# Designing an antibody Fv against a bacterial ACT domain-containing protein

Target, an ACT domain-containing protein: MTRALRFSRVPGSFAISRLAAHAAVPEWALRGLFFSVTSTGEELSIVCAGAQVPAEIVHENGWACLKLHGPFPFSETGILASFVRPLSERAIPIFAVSTFDTDYVLVKEEWVEKAVQALREAGHEEAQGQNP

Starting Fv, numbered sequentially along each chain: VH: QVQLVQSGAEVKKPGSSVKVSCEASGVSIDDYYFSWVRQAPGQGLEWMGGIFVEYDKTNYAQKFQGRVTITADGLTSTVYMELSRLRSEDTAVYFCARLEEPTSESGSIKIIWGQGTMVTVSA VL: DIQMTQSPSSLSASVGDRVTITCRASQSISFGLNWYQQKPGKAPSLLIFSADFLQSGVPSRFSGSGSGTDFTLTISSLQPEDFATYYCQQDYELPLTFGQGTKVEIK

This is the structural model for those sequences.
Amino acid sequence: MTRALRFSRVPGSFAISRLAAHAAVPEWALRGLFFSVTSTGEELSIVCAGAQVPAEIVHENGWACLKLHGPFPFSETGILASFVRPLSERAIPIFAVSTFDTDYVLVKEEWVEKAVQALREAGHEEAQGQNP
Amino acid sequence: QVQLVQSGAEVKKPGSSVKVSCEASGVSIDDYYFSWVRQAPGQGLEWMGGIFVEYDKTNYAQKFQGRVTITADGLTSTVYMELSRLRSEDTAVYFCARLEEPTSESGSIKIIWGQGTMVTVSA
Amino acid sequence: DIQMTQSPSSLSASVGDRVTITCRASQSISFGLNWYQQKPGKAPSLLIFSADFLQSGVPSRFSGSGSGTDFTLTISSLQPEDFATYYCQQDYELPLTFGQGTKVEIK
Repeated sequence: MTRALRFSRVPGSFAISRLAAHAAVPEWALRGLFFSVTSTGEELSIVCAGAQVPAEIVHENGWACLKLHGPFPFSETGILASFVRPLSERAIPIFAVSTFDTDYVLVKEEWVEKAVQALREAGHEEAQGQNP
Repeated sequence: QVQLVQSGAEVKKPGSSVKVSCEASGVSIDDYYFSWVRQAPGQGLEWMGGIFVEYDKTNYAQKFQGRVTITADGLTSTVYMELSRLRSEDTAVYFCARLEEPTSESGSIKIIWGQGTMVTVSA
Repeated sequence: DIQMTQSPSSLSASVGDRVTITCRASQSISFGLNWYQQKPGKAPSLLIFSADFLQSGVPSRFSGSGSGTDFTLTISSLQPEDFATYYCQQDYELPLTFGQGTKVEIK
């Protein structure tokens, strides 16, 4: 059973960068309203606006970001799965970032219109300009 | 702190090659981008190329494409730059540099430079 | 390639003066602009990265500003050790490119 989810586009073009596991979080990663930093024992992974990433840094540009409208209680299952399943069925690659309140799903910019259409056909609603 | 120590000055004839080494003391080089930058006497700085050692990913400025080769040896923590078919215009100080991403909290330095290697090309 | 144009090419200034050096990129480079100081016979030394962030250990009299195509390095009160050549450099895209340099001399 898939509940209808609301989502919106986060303004901007994003990049996904890889730095060494022991690297300090760079100042350029922290500019703007949306960024995500994940540190593991194997890498430092960064999502931020692509124009900020120095050219020498290993990164993939050209990602659009879709924000699910939460909050969702942790007890509610299947939220991210129901959102990304239509994308997977269309072979659209994604990169997902989860937060306390919700999920964000990044798709390559060349795929974003197809992704939004797939989400609408699955019953999800795109909100216009109303999301922080 | 990390130091980059380059090989000594060289005098070369036109048409030959030079290979400059850059040894990173006390650290692994695998997770870092290294650049090579040269400076002809009395002139500005010119980026030649670089390498991200972990992925063996090299980038070269178009001007040097086909003449420059940048390599690394993780066992000796050393990065190399080889420039072939030398001309008198290649007379310059050659610098290696390692990038690191500093924060105000870490006190780390975004870029660490070697001391430079003078290469003189003369008949 | 992105061309970086510095102005002026050289300047003379006295200890205590405010010095301003500008750098213009041939296309937008967002905040991808670094400033270096170089003294004769030495490797360049980073002053400012990402347009306006001061490198650790650099005196607060140095500051950077700008984004897009127009950038400025300011030395608020010139000191004897600041007589050097200054370079801007973009790291927005490869190949990395430098401005031609600005020589700051005692007068």

All structures and mutation effects described here came from computational prediction, and none was measured.

## 1. Light-chain position 96

Compared with the starting design, the mutant carrying tyrosine in place of light-chain Leu96 showed a large predicted loss of affinity. This CDR-L3 leucine had rested against the target's Glu56. The mutant could not be placed reliably on the target, perhaps because the site had no room for a ring.

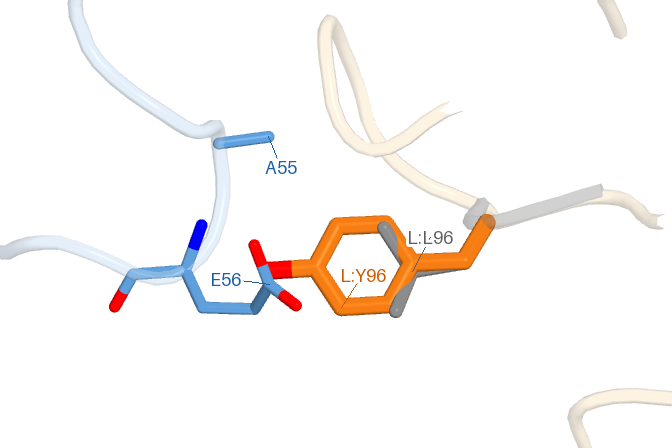
Tyrosine (orange) in place of light-chain Leu96 (gray), overlaid on the earlier pose, with target Ala55 and Glu56 (blue). Each close-up shows one of several predicted models, with close polar atoms joined by dashes; the text goes by what most predictions agree on, which may be fewer bonds.

## 2. Heavy-chain position 106

Isoleucine in place of heavy-chain Ser106 was predicted to be affinity-lowering. The serine, in CDR-H3, had made no consistent contact with the target, and the mutant's binding position was uncertain, so contacts did not explain the loss.

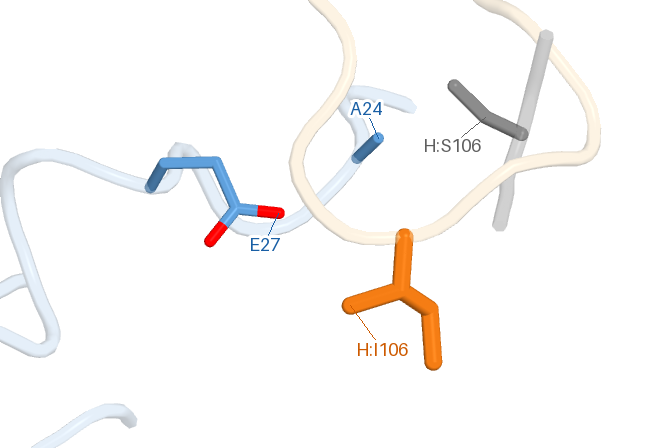
Isoleucine in place of heavy-chain Ser106, overlaid on the earlier pose, with target Ala24 and Glu27.

## 3. Light-chain position 93

With proline in place of light-chain Glu93, predicted affinity was sharply lowered. The glutamate had only grazed the target's Ala55, and no dependable binding arrangement emerged for the mutant. Proline restricts the backbone and lacks an amide hydrogen, so it may have distorted CDR-L3, whose neighboring residues gripped the target.

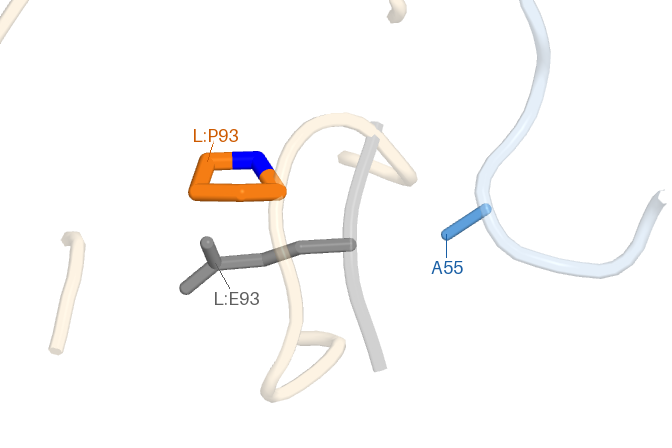
Proline in place of light-chain Glu93, with target Ala55.

## 4. Heavy-chain position 99

Phenylalanine in place of heavy-chain Leu99 tightened the modelled hold on the target, and this mutant became the current lead. The CDR-H3 leucine had touched only the target's Glu56, whereas the ring also reached Pro54 and Ile57. Heavy-chain Phe52 gained contact with target Glu56 and Ile57, and heavy-chain Glu54 formed a salt bridge with target Arg18. The broader nonpolar surface probably seated this target loop more snugly.

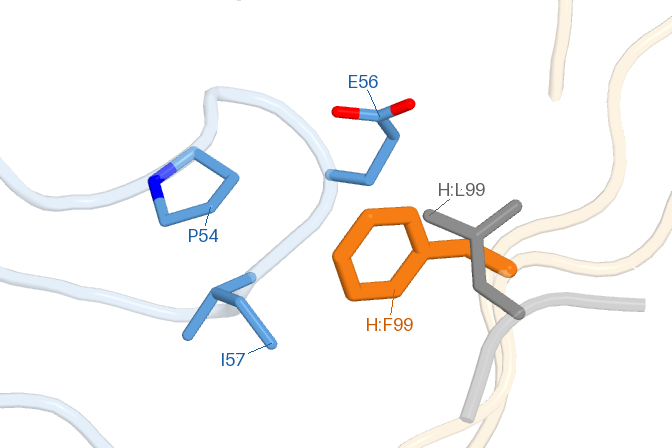
Phenylalanine in place of heavy-chain Leu99, with target Pro54, Glu56 and Ile57.

## 5. Heavy-chain position 54 and light-chain positions 53 and 91

Against the current lead, the mutant with threonine in place of heavy-chain Glu54, tryptophan in place of light-chain Phe53 and tyrosine in place of light-chain Asp91 showed a predicted loss of affinity.

Threonine gave up the salt bridge to target Arg18, and tryptophan touched target Glu27 but no longer Arg31. Tyrosine removed a negative charge beside target Glu56, yet heavy-chain Phe52 lost contact with that residue and Ile57. No single mutation could be blamed.

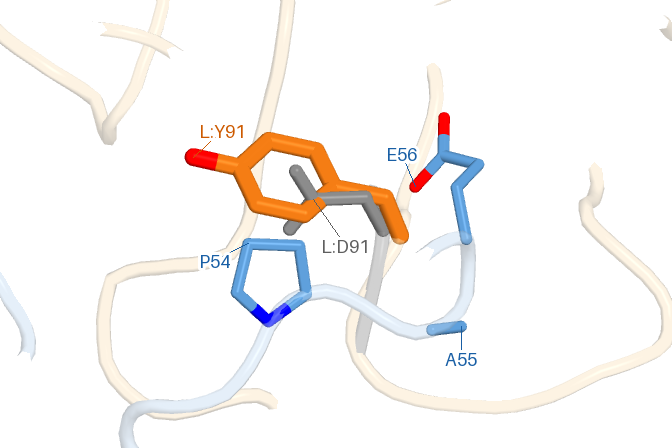
Tyrosine in place of light-chain Asp91, with target Pro54, Ala55 and Glu56.

## 6. Light-chain position 30

Threonine in place of light-chain Ser30 was predicted to be roughly affinity-preserving. This CDR-L1 residue stayed against the target's Ala51 and added a hydrogen bond to its backbone. However, light-chain Ser50 and Asp52 lost their bonds to target Arg31, which may have cancelled any benefit. The lead was unchanged.

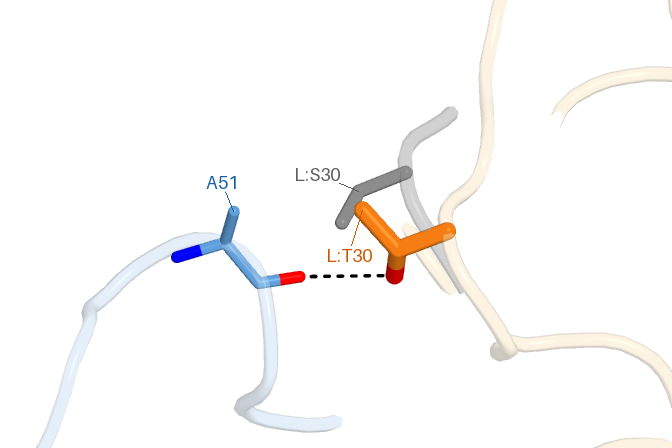
Threonine in place of light-chain Ser30, with target Ala51.

## 7. Light-chain position 31

With alanine in place of light-chain Phe31, computed affinity was neither appreciably raised nor lowered, and the mutation was not kept. The CDR-L1 ring had lain against the target's Arg31, which alanine scarcely reached, and the backbone hydrogen bond between light-chain Ser50 and that arginine disappeared. These contacts apparently contributed little.

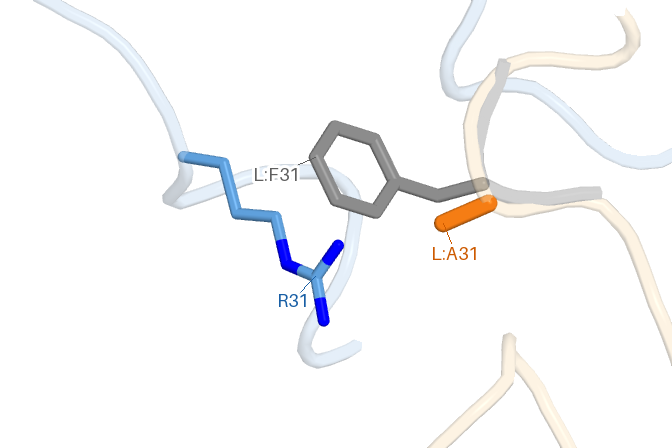
Alanine in place of light-chain Phe31, with target Arg31.

## 8. Light-chain position 30

Tyrosine in place of light-chain Ser30 left the predicted hold about as tight as before and was not adopted. Like serine, it touched the target's Ala51. The position seemed to have room for a ring but nothing more to offer it.

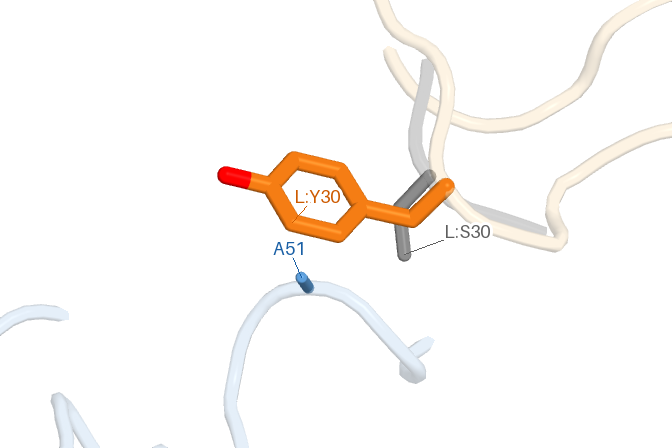
Tyrosine in place of light-chain Ser30, with target Ala51.

## 9. Light-chain position 91

The mutant carrying lysine in place of light-chain Asp91 showed a predicted gain in affinity and became the current lead. The CDR-L3 aspartate had put a negative charge near the target's Glu56. Lysine lay along that glutamate and formed a salt bridge with it, giving up contact with target Pro54 but keeping the backbone hydrogen bond to Ala55.

Turning repulsion into attraction was the likeliest cause. Target Glu27 also gained a salt bridge with heavy-chain Lys110 and a hydrogen bond with light-chain Ser50.

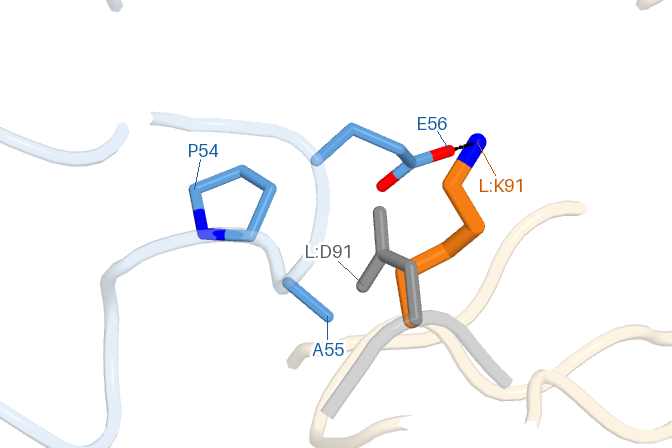
Lysine in place of light-chain Asp91, with target Pro54, Ala55 and Glu56.

## 10. Heavy-chain position 101

Glutamine in place of heavy-chain Glu101 was predicted to be strongly affinity-lowering. The CDR-H3 glutamate had touched the target's Leu19, Pro26 and Ile57 and hydrogen-bonded to Trp28, despite the like charge of nearby Glu27.

Glutamine kept Leu19 but shifted toward target Ala20 and Ala23, bonding to the Ala20 backbone. The Trp28 bond vanished, as did the bridge from heavy-chain Lys110 to target Glu27. The carboxylate probably anchored the loop in a way the amide could not.

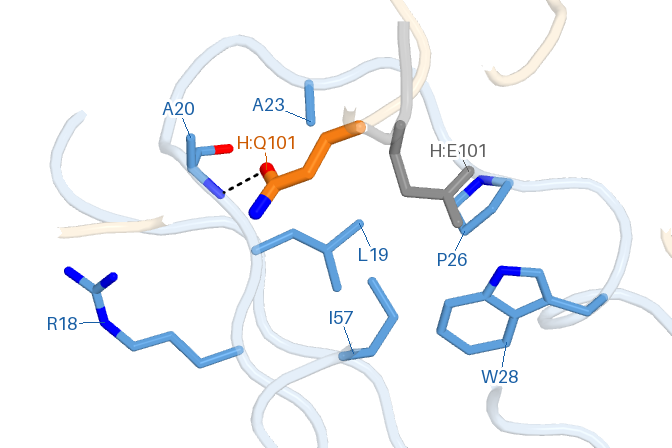
Glutamine in place of heavy-chain Glu101, with target residues including Leu19, Ala20, Pro26 and Trp28.

## 11. Heavy-chain position 33 and light-chain positions 53 and 94

With aspartate in place of heavy-chain Tyr33, asparagine in place of light-chain Phe53 and threonine in place of light-chain Leu94, predicted affinity was greatly lowered. The original residues had covered target Glu56, Glu27 and Ala55, respectively, and the mutant had no trustworthy placement. Lost nonpolar surface and a new acid near Glu56 were plausible causes, but could not be separated.

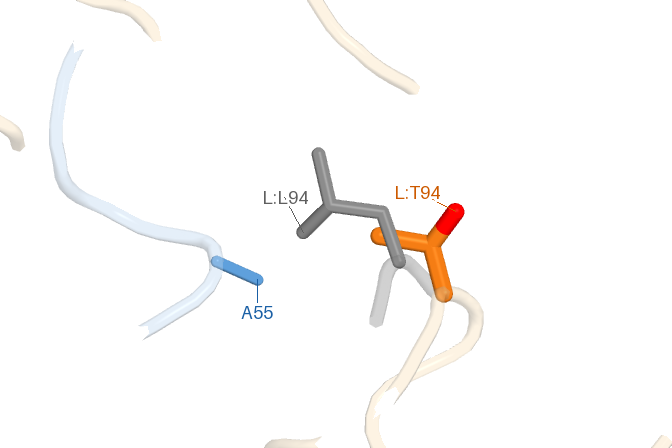
Threonine in place of light-chain Leu94, overlaid on the earlier pose, with target Ala55.

## 12. Heavy-chain positions 33 and 55 and light-chain position 94

Phenylalanine in place of heavy-chain Tyr33, arginine in place of heavy-chain Tyr55 and phenylalanine in place of light-chain Leu94 together tightened the predicted hold. All three were carried into the current lead.

The new residues kept the old partners, target Glu56, Val58 and Ala55, respectively, although the CDR-H2 arginine brought a like charge near target Arg18. The phenylalanines may have fitted the target loop better, but the contacts neither explained the gain nor singled out a mutation.

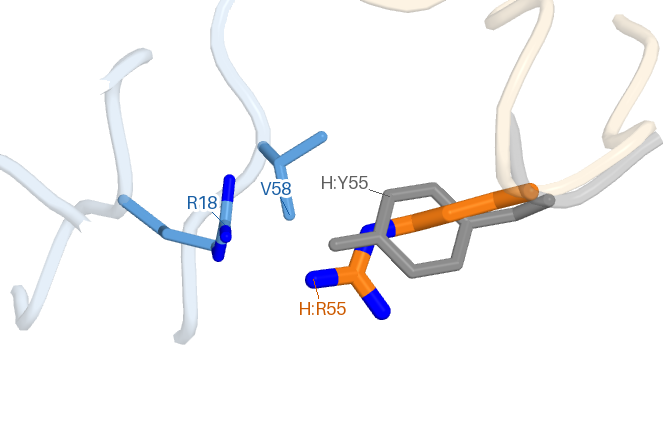
Arginine in place of heavy-chain Tyr55, with target Arg18 and Val58.

## 13. Heavy-chain position 31

The mutant carrying glutamate in place of heavy-chain Asp31 showed essentially no change in predicted affinity and was set aside. The CDR-H1 aspartate had rested on the target's Ala20, which the longer acid only brushed, suggesting that this contact mattered little.

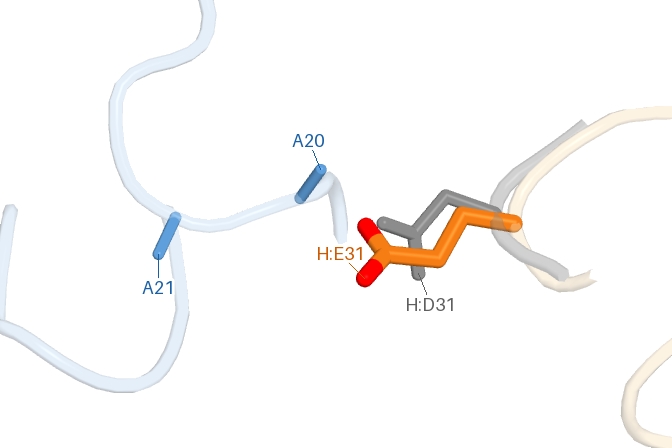
Glutamate in place of heavy-chain Asp31, with target Ala20 and Ala21.

## 14. Light-chain position 96

Isoleucine in place of light-chain Leu96 was predicted to be strongly affinity-lowering. It still touched the target's Glu56, but heavy-chain Glu101 lost its contact with target Pro26 and its hydrogen bond to Trp28. Branching closer to the backbone may have shifted how the Fv sat. Together with the tyrosine result, this suggested a site fitted closely to leucine's shape.

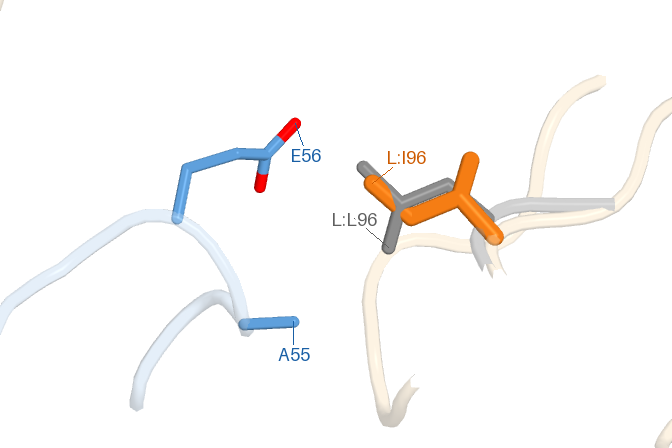
Isoleucine in place of light-chain Leu96, with target Ala55 and Glu56.

## 15. Heavy-chain positions 101 and 108 and light-chain position 31

With glutamine in place of heavy-chain Glu101, threonine in place of heavy-chain Ser108 and tyrosine in place of light-chain Phe31, modelled affinity was lowered. Position 108 still made no lasting contact, and tyrosine kept the contact with target Arg31. Glutamine again abandoned target Trp28 for the Ala20 backbone, and heavy-chain Lys110 again lost its salt bridge. Given its effect alone, glutamine was the likely cause.

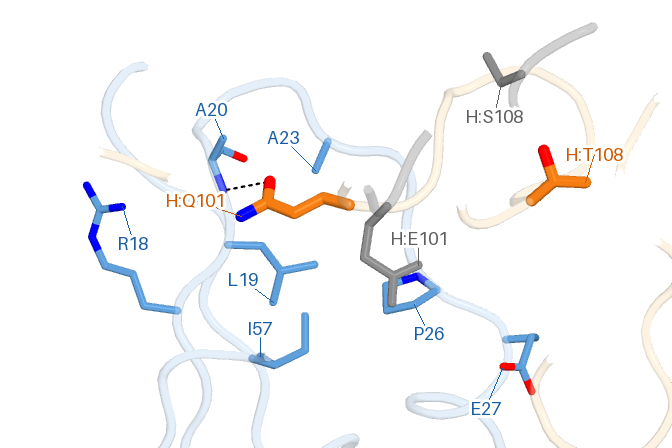
Glutamine in place of heavy-chain Glu101 and threonine in place of heavy-chain Ser108, with target residues including Leu19, Ala20, Pro26 and Glu27.

## 16. Light-chain positions 30, 53 and 94

Glutamate in place of light-chain Ser30, tyrosine in place of light-chain Phe53 and leucine in place of light-chain Phe94 made the predicted hold much looser. Positions 30 and 94 kept their contacts with target Ala51 and Ala55. The CDR-L2 tyrosine left target Glu27 to hydrogen-bond with Arg31, while heavy-chain Lys110 lost its bridge to Glu27. Weaker engagement of Glu27 may have contributed, though no mutation was isolated.

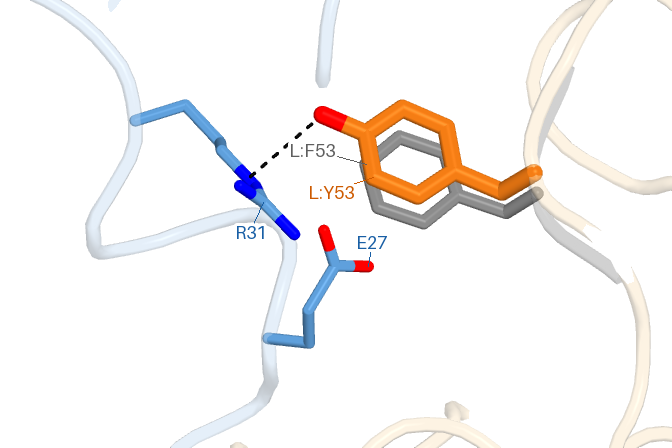
Tyrosine in place of light-chain Phe53, with the old binder overlaid on the new pose, beside target Glu27 and Arg31.

## The resulting design

Mutant 12 was the best overall, with far higher predicted affinity than the start and an interface modelled with moderate confidence. It carried heavy-chain Phe33, Arg55 and Phe99 and light-chain Lys91 and Phe94.

Final sequence: VH: QVQLVQSGAEVKKPGSSVKVSCEASGVSIDDYFFSWVRQAPGQGLEWMGGIFVERDKTNYAQKFQGRVTITADGLTSTVYMELSRLRSEDTAVYFCARFEEPTSESGSIKIIWGQGTMVTVSA VL: DIQMTQSPSSLSASVGDRVTITCRASQSISFGLNWYQQKPGKAPSLLIFSADFLQSGVPSRFSGSGSGTDFTLTISSLQPEDFATYYCQQKYEFPLTFGQGTKVEIK

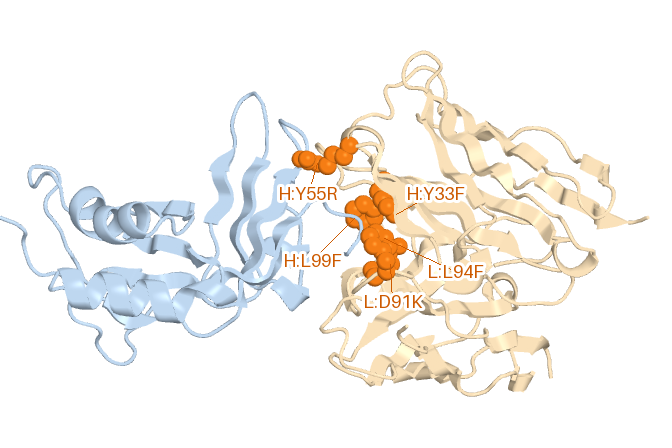
The final complex, with the target pale blue, the binder pale orange and side chains differing from the start as orange spheres.

## What this target wants from a binder

The predictions favored surrounding the target loop from Pro54 to Val58 with nonpolar side chains and giving its Glu56 a positive partner. Heavy-chain Phe99 and light-chain Lys91 had the clearest support, each helping as a single mutation. Heavy-chain Phe33 and Arg55 and light-chain Phe94 were supported only as a group.

They also favored keeping leucine at light-chain 96 and glutamate at heavy-chain 101, bonded to target Trp28. Target Glu27 was held by heavy-chain Lys110 and light-chain Ser50 and Phe53, and loss of the lysine's bridge repeatedly accompanied weaker predicted binding. Light-chain 30 and 31 and heavy-chain 31 tolerated the single mutations tried.

The predictions argued against an acid facing target Glu56, tyrosine or isoleucine at light-chain 96, proline at light-chain 93, glutamine at heavy-chain 101 and isoleucine at heavy-chain 106.